Student: The target is the nicotinamide-nucleotide amidohydrolase PncC from Planctopirus.

Target sequence: MPTPLEQAAARLAGKLADSKQRLILAESCTAGLVSATLAQTPGISTWLCGSAVVYQEQTKTTWLGVSPSTLAQYTAISREVAQEMATGVLQLTPQADIAAAITGHLGPHAPIPQDGEVHAAIVFRDTTHLLKSTYWHLPSQVPAENSETLRVWRQHEVARLFLEFVTEQILGPSQNLQ

Starting minibinder: MNLDELLESFKDAESEVFEKDGKRYLKIIIPNDKDEIDEAIRISKDYYGDQVIQIDYPFGKDYVEITFRIED

Predicted complex (target, then binder):
Amino acid sequence: MPTPLEQAAARLAGKLADSKQRLILAESCTAGLVSATLAQTPGISTWLCGSAVVYQEQTKTTWLGVSPSTLAQYTAISREVAQEMATGVLQLTPQADIAAAITGHLGPHAPIPQDGEVHAAIVFRDTTHLLKSTYWHLPSQVPAENSETLRVWRQHEVARLFLEFVTEQILGPSQNLQ
Amino acid sequence: MNLDELLESFKDAESEVFEKDGKRYLKIIIPNDKDEIDEAIRISKDYYGDQVIQIDYPFGKDYVEITFRIED
Repeated sequence: MPTPLEQAAARLAGKLADSKQRLILAESCTAGLVSATLAQTPGISTWLCGSAVVYQEQTKTTWLGVSPSTLAQYTAISREVAQEMATGVLQLTPQADIAAAITGHLGPHAPIPQDGEVHAAIVFRDTTHLLKSTYWHLPSQVPAENSETLRVWRQHEVARLFLEFVTEQILGPSQNLQ
Repeated sequence: MNLDELLESFKDAESEVFEKDGKRYLKIIIPNDKDEIDEAIRISKDYYGDQVIQIDYPFGKDYVEITFRIED
């Protein structure tokens, strides 16, 4: 049976194919899990351009052009950095129609308040000035029936949420078009 | 605490209770202001505890949408 993460990836893959849009990713805390899960869908190579895994702050700057002043002012765990990751990876990927980025702190036991905070942003090539973003605060405990560590559970959960966020921006509900 | 008491805490904000995949959620629309966002997060955690809280930042709007799961 496909996991909730795999189901979310399959839905996004279908939406990309139906809308004929090509997606480029910038991943930090998910470390390539989003792109790896999308890659399980046959035919995805037409629609998934790739993923830049920019795990360290310096890599965000050198690979994607995230401003050192933005990192200093807001930290890597911020809406501002997620937005610069998305715009940077889009600018580097001429064939992409959509860029989406995710950065956060899975913990556990990170310095408060950042533990479990994750930011995401999405930008469309034809409206790059119209950035959209979202934020999640993840639970501090694994649901009782799960055997995963908190860090692994959070990584899978936020990857799922991120895939759903991207899907909704392509075909959002009428009140939540975005 | 029950849903009516939670809704009273957000009485000055537009809100909507909705279902998705058999689960109930509360969506609250509040100003895009750090203090109000932080307070809404605090209230949500006090009432429903350790759950995912989502905040959407619609482009060009002076408001945010906060979503969290509610349980009976």

All structures and binding outcomes here are computed, not measured.

Is binding gained or reduced with Asp50Trp and Glu65Arg in the binder?

Tutor: Sharply reduced, in the prediction, with no reliable docking. In the parent, Asp50 hydrogen-bonds to the target's Ser140 and Gln141, while Glu65 has no lasting contact. Bulky tryptophan probably cannot replace those bonds.

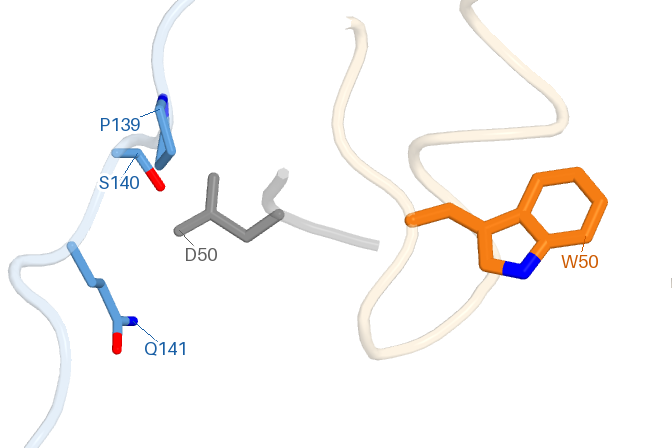
Asp50Trp overlaid on the parent's pose near Pro139, Ser140 and Gln141, with the old side chain gray, the new orange and target residues blue. Each close-up shows one of several predicted models, with close polar atoms joined by dashes; the text goes by what most predictions agree on, which may be fewer bonds.

Student: How do Ile53Val and Tyr57Phe affect the bound state?

Tutor: Its predicted stability barely changes, so the parent stays. Both strand positions keep their backbone bonds, to the target's His137 and Ser133 respectively. Phe57 still rests against target Arg79, suggesting the hydroxyl is dispensable.

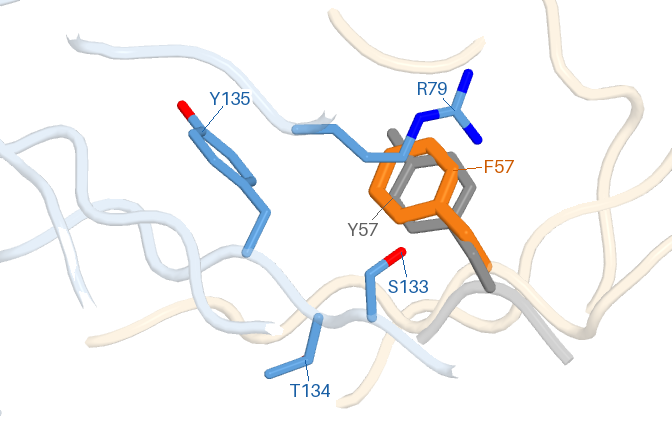
Tyr57Phe with target Arg79, Ser133 and Tyr135.

Student: Would Asp50Pro with Val52Ala tighten or loosen the grip?

Tutor: Loosen it greatly, the model says, leaving no credible pose. Proline lacks aspartate's hydrogen-bonding side chain, and alanine offers less surface where Val52 meets the target's Trp136, Pro139 and Leu161.

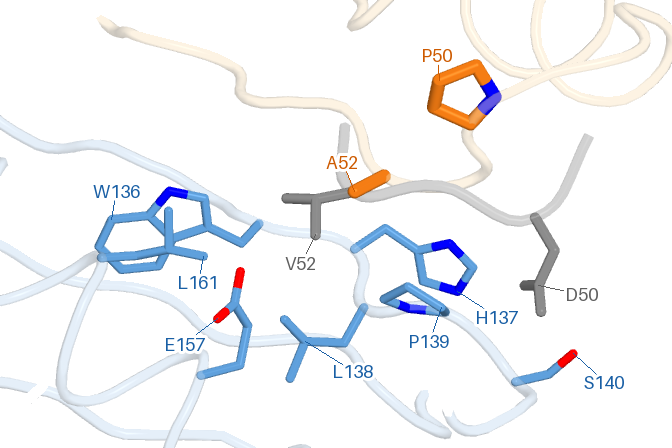
Asp50Pro and Val52Ala overlaid on the parent's pose near target Trp136, Pro139 and Ser140.

Student: Do Gln54Glu and Glu65Ala gain any binding?

Tutor: Predicted binding falls steeply, and placement becomes uncertain. Gln54 lies against the target's Trp136 and hydrogen-bonds to it. Glutamate keeps the shape but adds a charge that may be costly to bury.

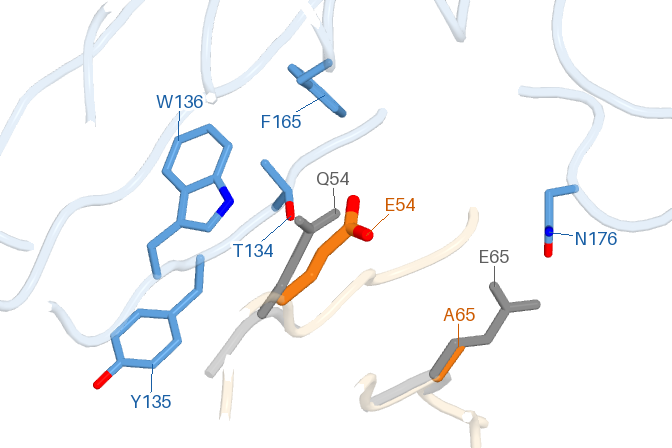
Gln54Glu and Glu65Ala overlaid on the parent's pose near target Thr134 and Trp136.

Student: What do Ile55Lys and Tyr57Asp do to the complex?

Tutor: They strongly destabilise it in the model, and no convincing pose emerges. Ile55 normally covers the target's Tyr135, and Tyr57 leans on its Arg79. Charged replacements probably spoil that packing.

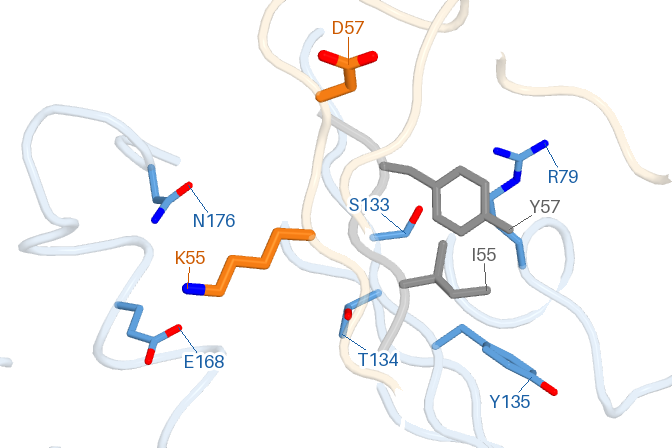
Ile55Lys and Tyr57Asp overlaid on the parent's pose near target Arg79 and Tyr135.

Student: Is the grip tighter or looser with Val52Ala and Gln54Met?

Tutor: Looser, as computed. The binder shifts: Ala52 retains only target Trp136, while Met54 leaves that ring for Lys132, Phe165 and Gln169. The binder's Lys20 also loses its salt bridge to Glu164, and its Lys45 a hydrogen bond to His137.

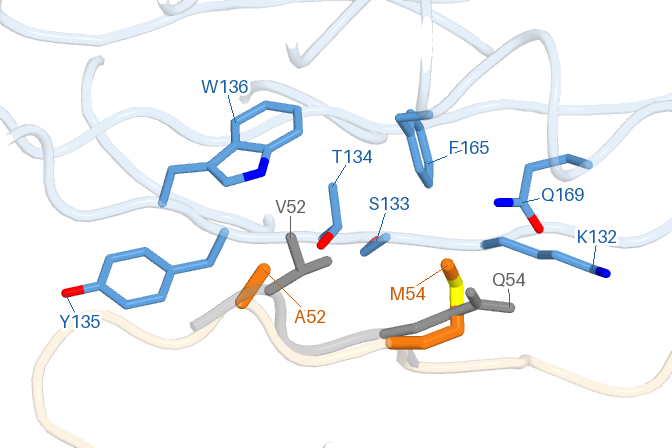
Val52Ala and Gln54Met near target Trp136 and Phe165, with the parent overlaid on the new pose.

Student: Does binding rise or fall with Ile55Phe and Glu65Arg?

Tutor: It is expected to fall. Phe55 keeps its backbone bonds and its contact with target Tyr135, and Arg65 reaches target Gln178. But the binder moves, breaking Lys20's bridge to Glu164, perhaps to accommodate the larger ring.

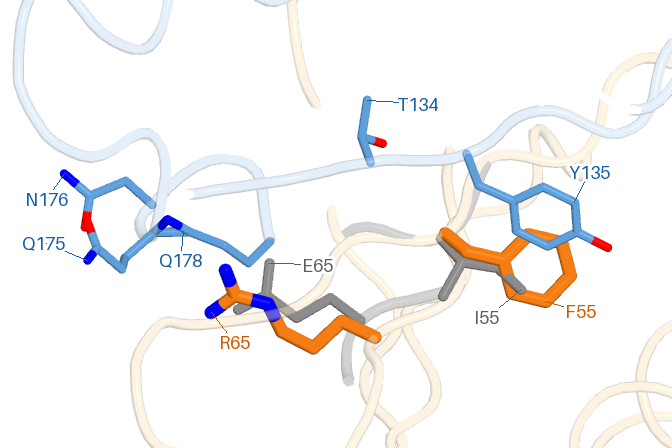
Ile55Phe and Glu65Arg with target Tyr135 and Gln178.

Student: How does the bound state respond to Ile55Val and Phe59Asp?

Tutor: It is greatly stabilised in the prediction, and this candidate becomes the parent. Val55 preserves isoleucine's contacts. In the following loop, Asp59 gives up phenylalanine's contact with target His129, stays against Leu130 and Leu131, and hydrogen-bonds to the Leu131 backbone. That bond may help, though neither mutation is tested alone.

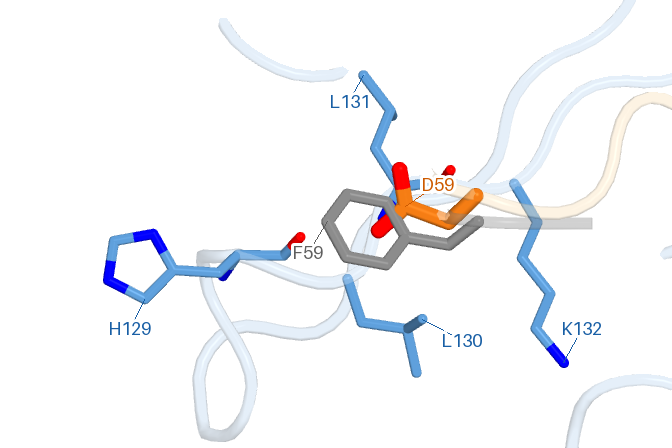
Phe59Asp with target His129, Leu130 and Leu131.

Student: Would Asp50Glu and Tyr57Lys tighten the hold?

Tutor: They loosen it considerably in the model. The longer Glu50 still bonds to target Ser140 but loses Gln141. Lys57 drops the backbone bond to target Ser133 and brings a positive charge near Arg79, where repulsion is likely.

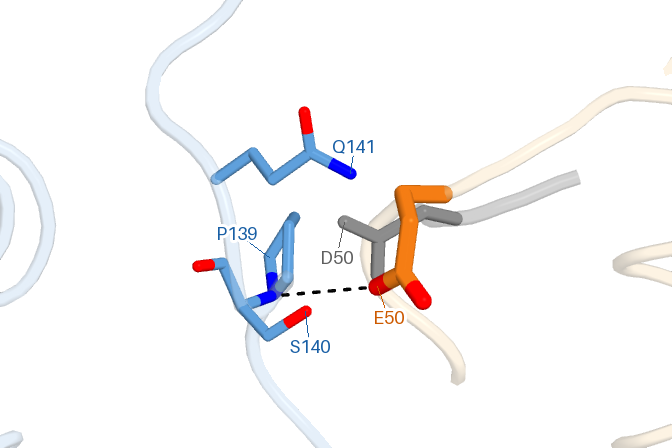
Asp50Glu with target Pro139, Ser140 and Gln141.

Student: Is binding gained or reduced with Val52Phe and Gln54Val?

Tutor: Much reduced, by prediction, and the binder docks differently. Both positions leave the target's Trp136: Phe52 only grazes Glu168 and Gln169, while Val54 meets Lys132, Phe165 and Gln169. Extra bulk or the lost amide could be responsible.

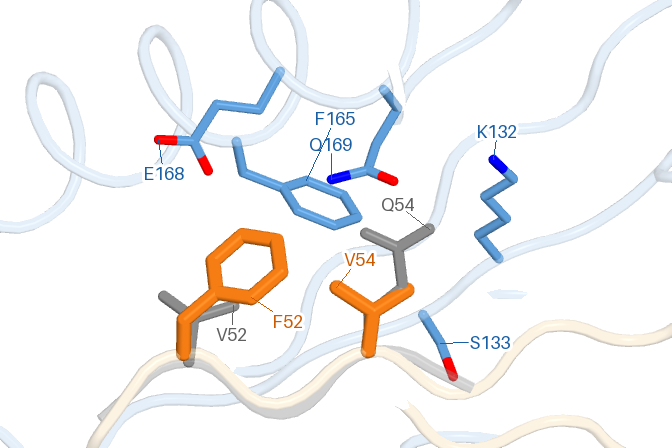
Val52Phe and Gln54Val near target Phe165, Glu168 and Gln169, with the parent overlaid on the new pose.

Student: What is the impact of Val52Thr and Ile53Val on the complex?

Tutor: The modelled complex is stabilised, making this the new parent. Thr52 keeps valine's shape and stays on target Trp136, though it loses Pro139 and Leu161. Val53 retains its backbone bond. The binder's Gln54 gains a hydrogen bond to target Thr134, but the contacts do not fully explain the improvement.

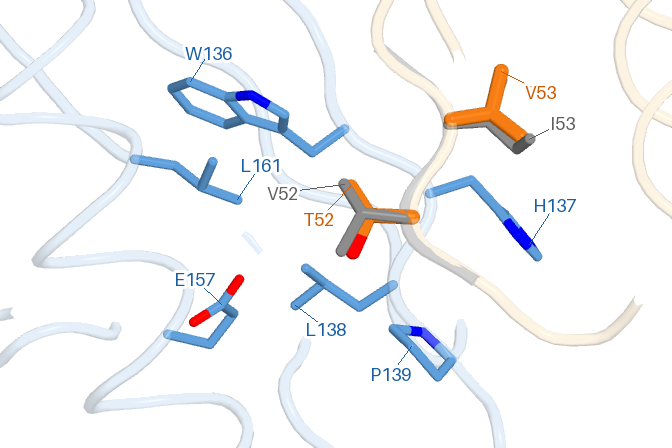
Val52Thr and Ile53Val with target Trp136, His137 and Pro139.

Student: Which way do Asn32Asp and Gly49Pro move the grip?

Tutor: The computed grip loosens. Asn32 only brushes the target's Arg79, whereas Asp32 forms a salt bridge with it. However, the binder's Asp50 loses its hold on Pro139 and its bonds to Ser140. Rigid Pro49 makes no lasting contact and may distort that loop.

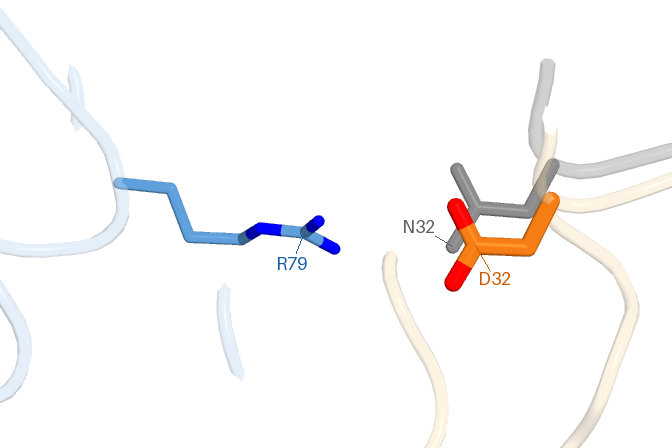
Asn32Asp with target Arg79.

Student: Is binding gained if Asn32Asp comes with Asp33Glu instead?

Tutor: Predicted binding is essentially unchanged, so neither is kept. The Arg79 bridge forms again, and position 33 stays clear of the target. This suggests the bridge adds little and proline caused the previous loss.

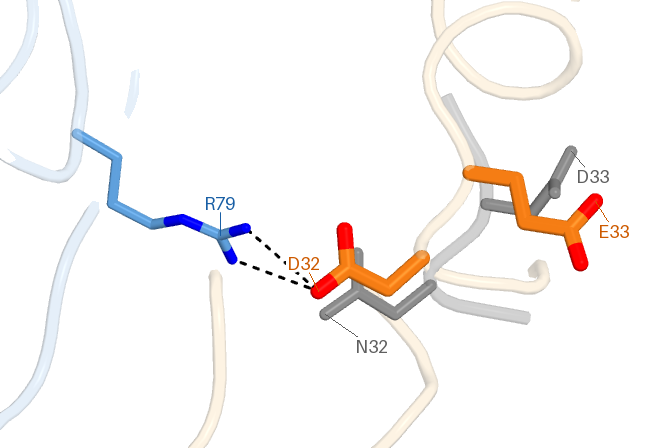
Asn32Asp and Asp33Glu with target Arg79.

Student: How does the bound state fare with Ile41Ala and Asp59Glu?

Tutor: It is heavily destabilised in the model. Shortening Ile41, on the binder's second helix, removes its packing against target Tyr135, and nearby Lys45 loses target His137. Glu59 also moves from target Leu131 to Leu130. Either change could matter.

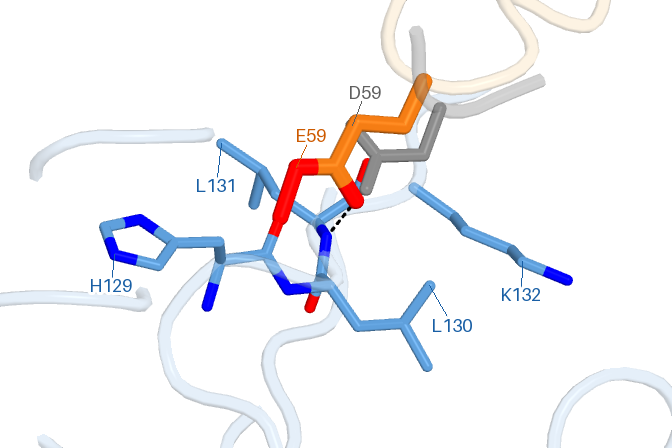
Asp59Glu with target Leu130 and Leu131.

Student: Would Arg24Asn and Pro58Phe tighten or loosen the grip?

Tutor: Neither, the model suggests, and the parent stands. These strand and loop positions make no persistent target contact before or after.

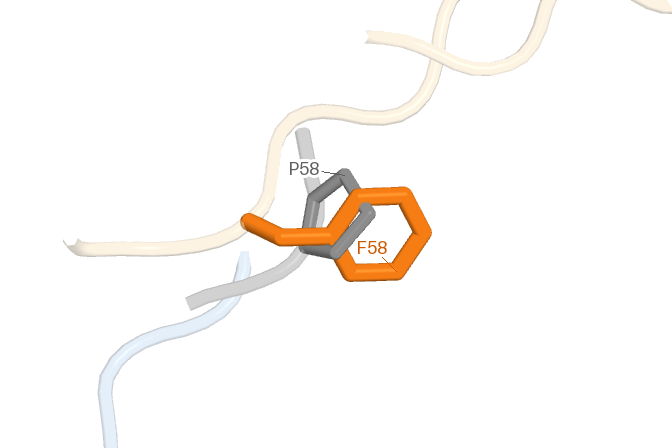
Pro58Phe, with no target residue close enough to draw.

Student: Is binding gained or reduced with Lys45Glu and Thr52Gly?

Tutor: The prediction is a large reduction. Lys45 packs against target His137 and hydrogen-bonds to it, but Glu45 hardly reaches it. Gly52 has no side chain to cover target Trp136, and the binder's Ile41 loses Tyr135 too.

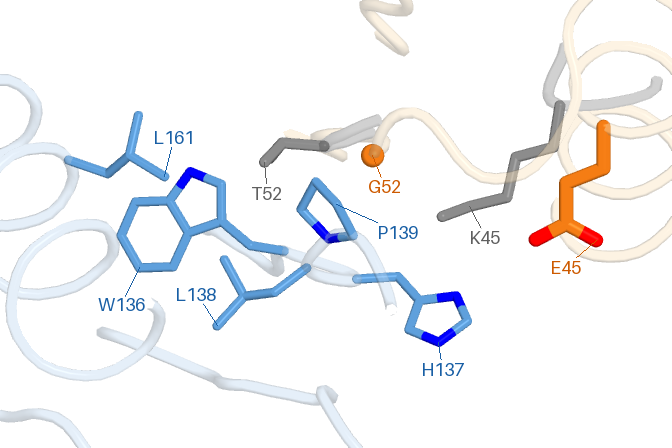
Lys45Glu and Thr52Gly with target Trp136, His137 and Pro139.

Student: How would you characterise the bound state with Lys20His and Gln54Asn?

Tutor: About as stable in the prediction, so the parent remains. His20 loses the salt bridges to the target's Glu164 and Glu168, hinting that they are expendable. Asn54, still a neutral amide, stays against target Trp136 and bonds to Thr134, swapping its Trp136 bond for one to the Tyr135 backbone.

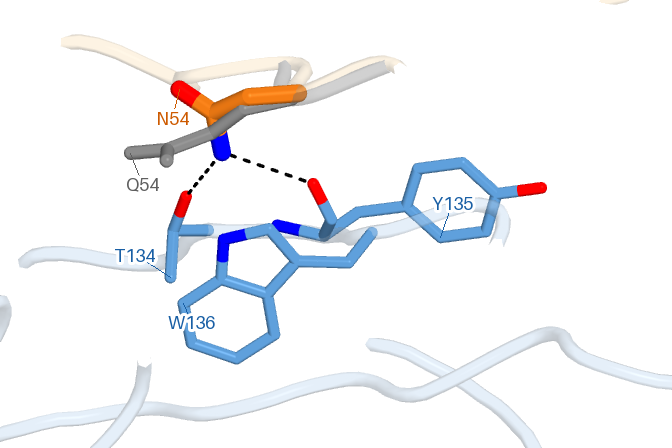
Gln54Asn with target Thr134, Tyr135 and Trp136.

Student: Do Gln54Ile and Tyr57Thr tighten or loosen the hold?

Tutor: They loosen it markedly, as modelled. Ile54 touches target Trp136 but loses both of glutamine's hydrogen bonds. Thr57 keeps Arg79 and adds a bond to the Ser133 backbone, yet its small side chain probably replaces the ring poorly. The binder's Ile41 again loses Tyr135.

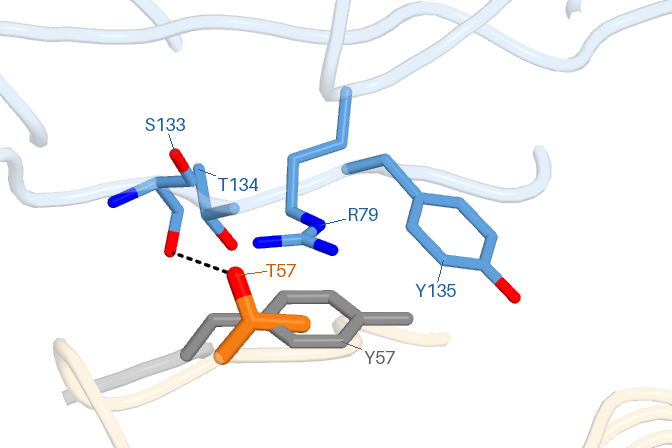
Tyr57Thr with target Arg79, Ser133 and Tyr135.

Student: Which design is best overall?

Tutor: The one carrying Val52Thr, Ile53Val, Ile55Val and Phe59Asp. Its predicted binding is far better than the start's, with a confidently modelled interface.

Final sequence: MNLDELLESFKDAESEVFEKDGKRYLKIIIPNDKDEIDEAIRISKDYYGDQTVQVDYPDGKDYVEITFRIED

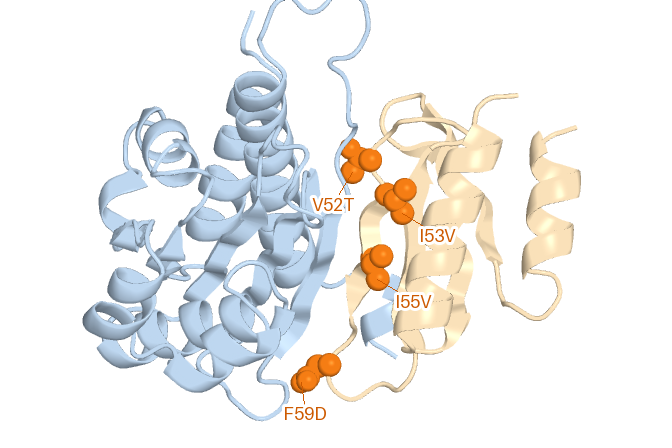
The final complex, with the target pale blue, the binder pale orange and side chains that differ from the start as orange spheres.

Student: What does this target want from a binder?

Tutor: The predictions favor a strand, binder residues 53 to 57, paired through its backbone with the target's Ser133 to His137. Along it, they favor a neutral amide at 54 beside Trp136, a compact branched side chain at 55 against Tyr135, and an aromatic ring at 57 against Arg79. Around it, they favor aspartate at 50 and 59, a small branched residue such as threonine at 52, and Ile41 and Lys45 supporting from the helix. Extra salt bridges at the edge seem to matter little.

Mutations come in pairs, so individual blame is tentative. Still, the predictions argue against proline at 49, replacing Asp50, bulky or tiny residues at 52, acidic or hydrophobic ones at 54, a ring at 55, charges at 55 or 57, and losing the helix contacts.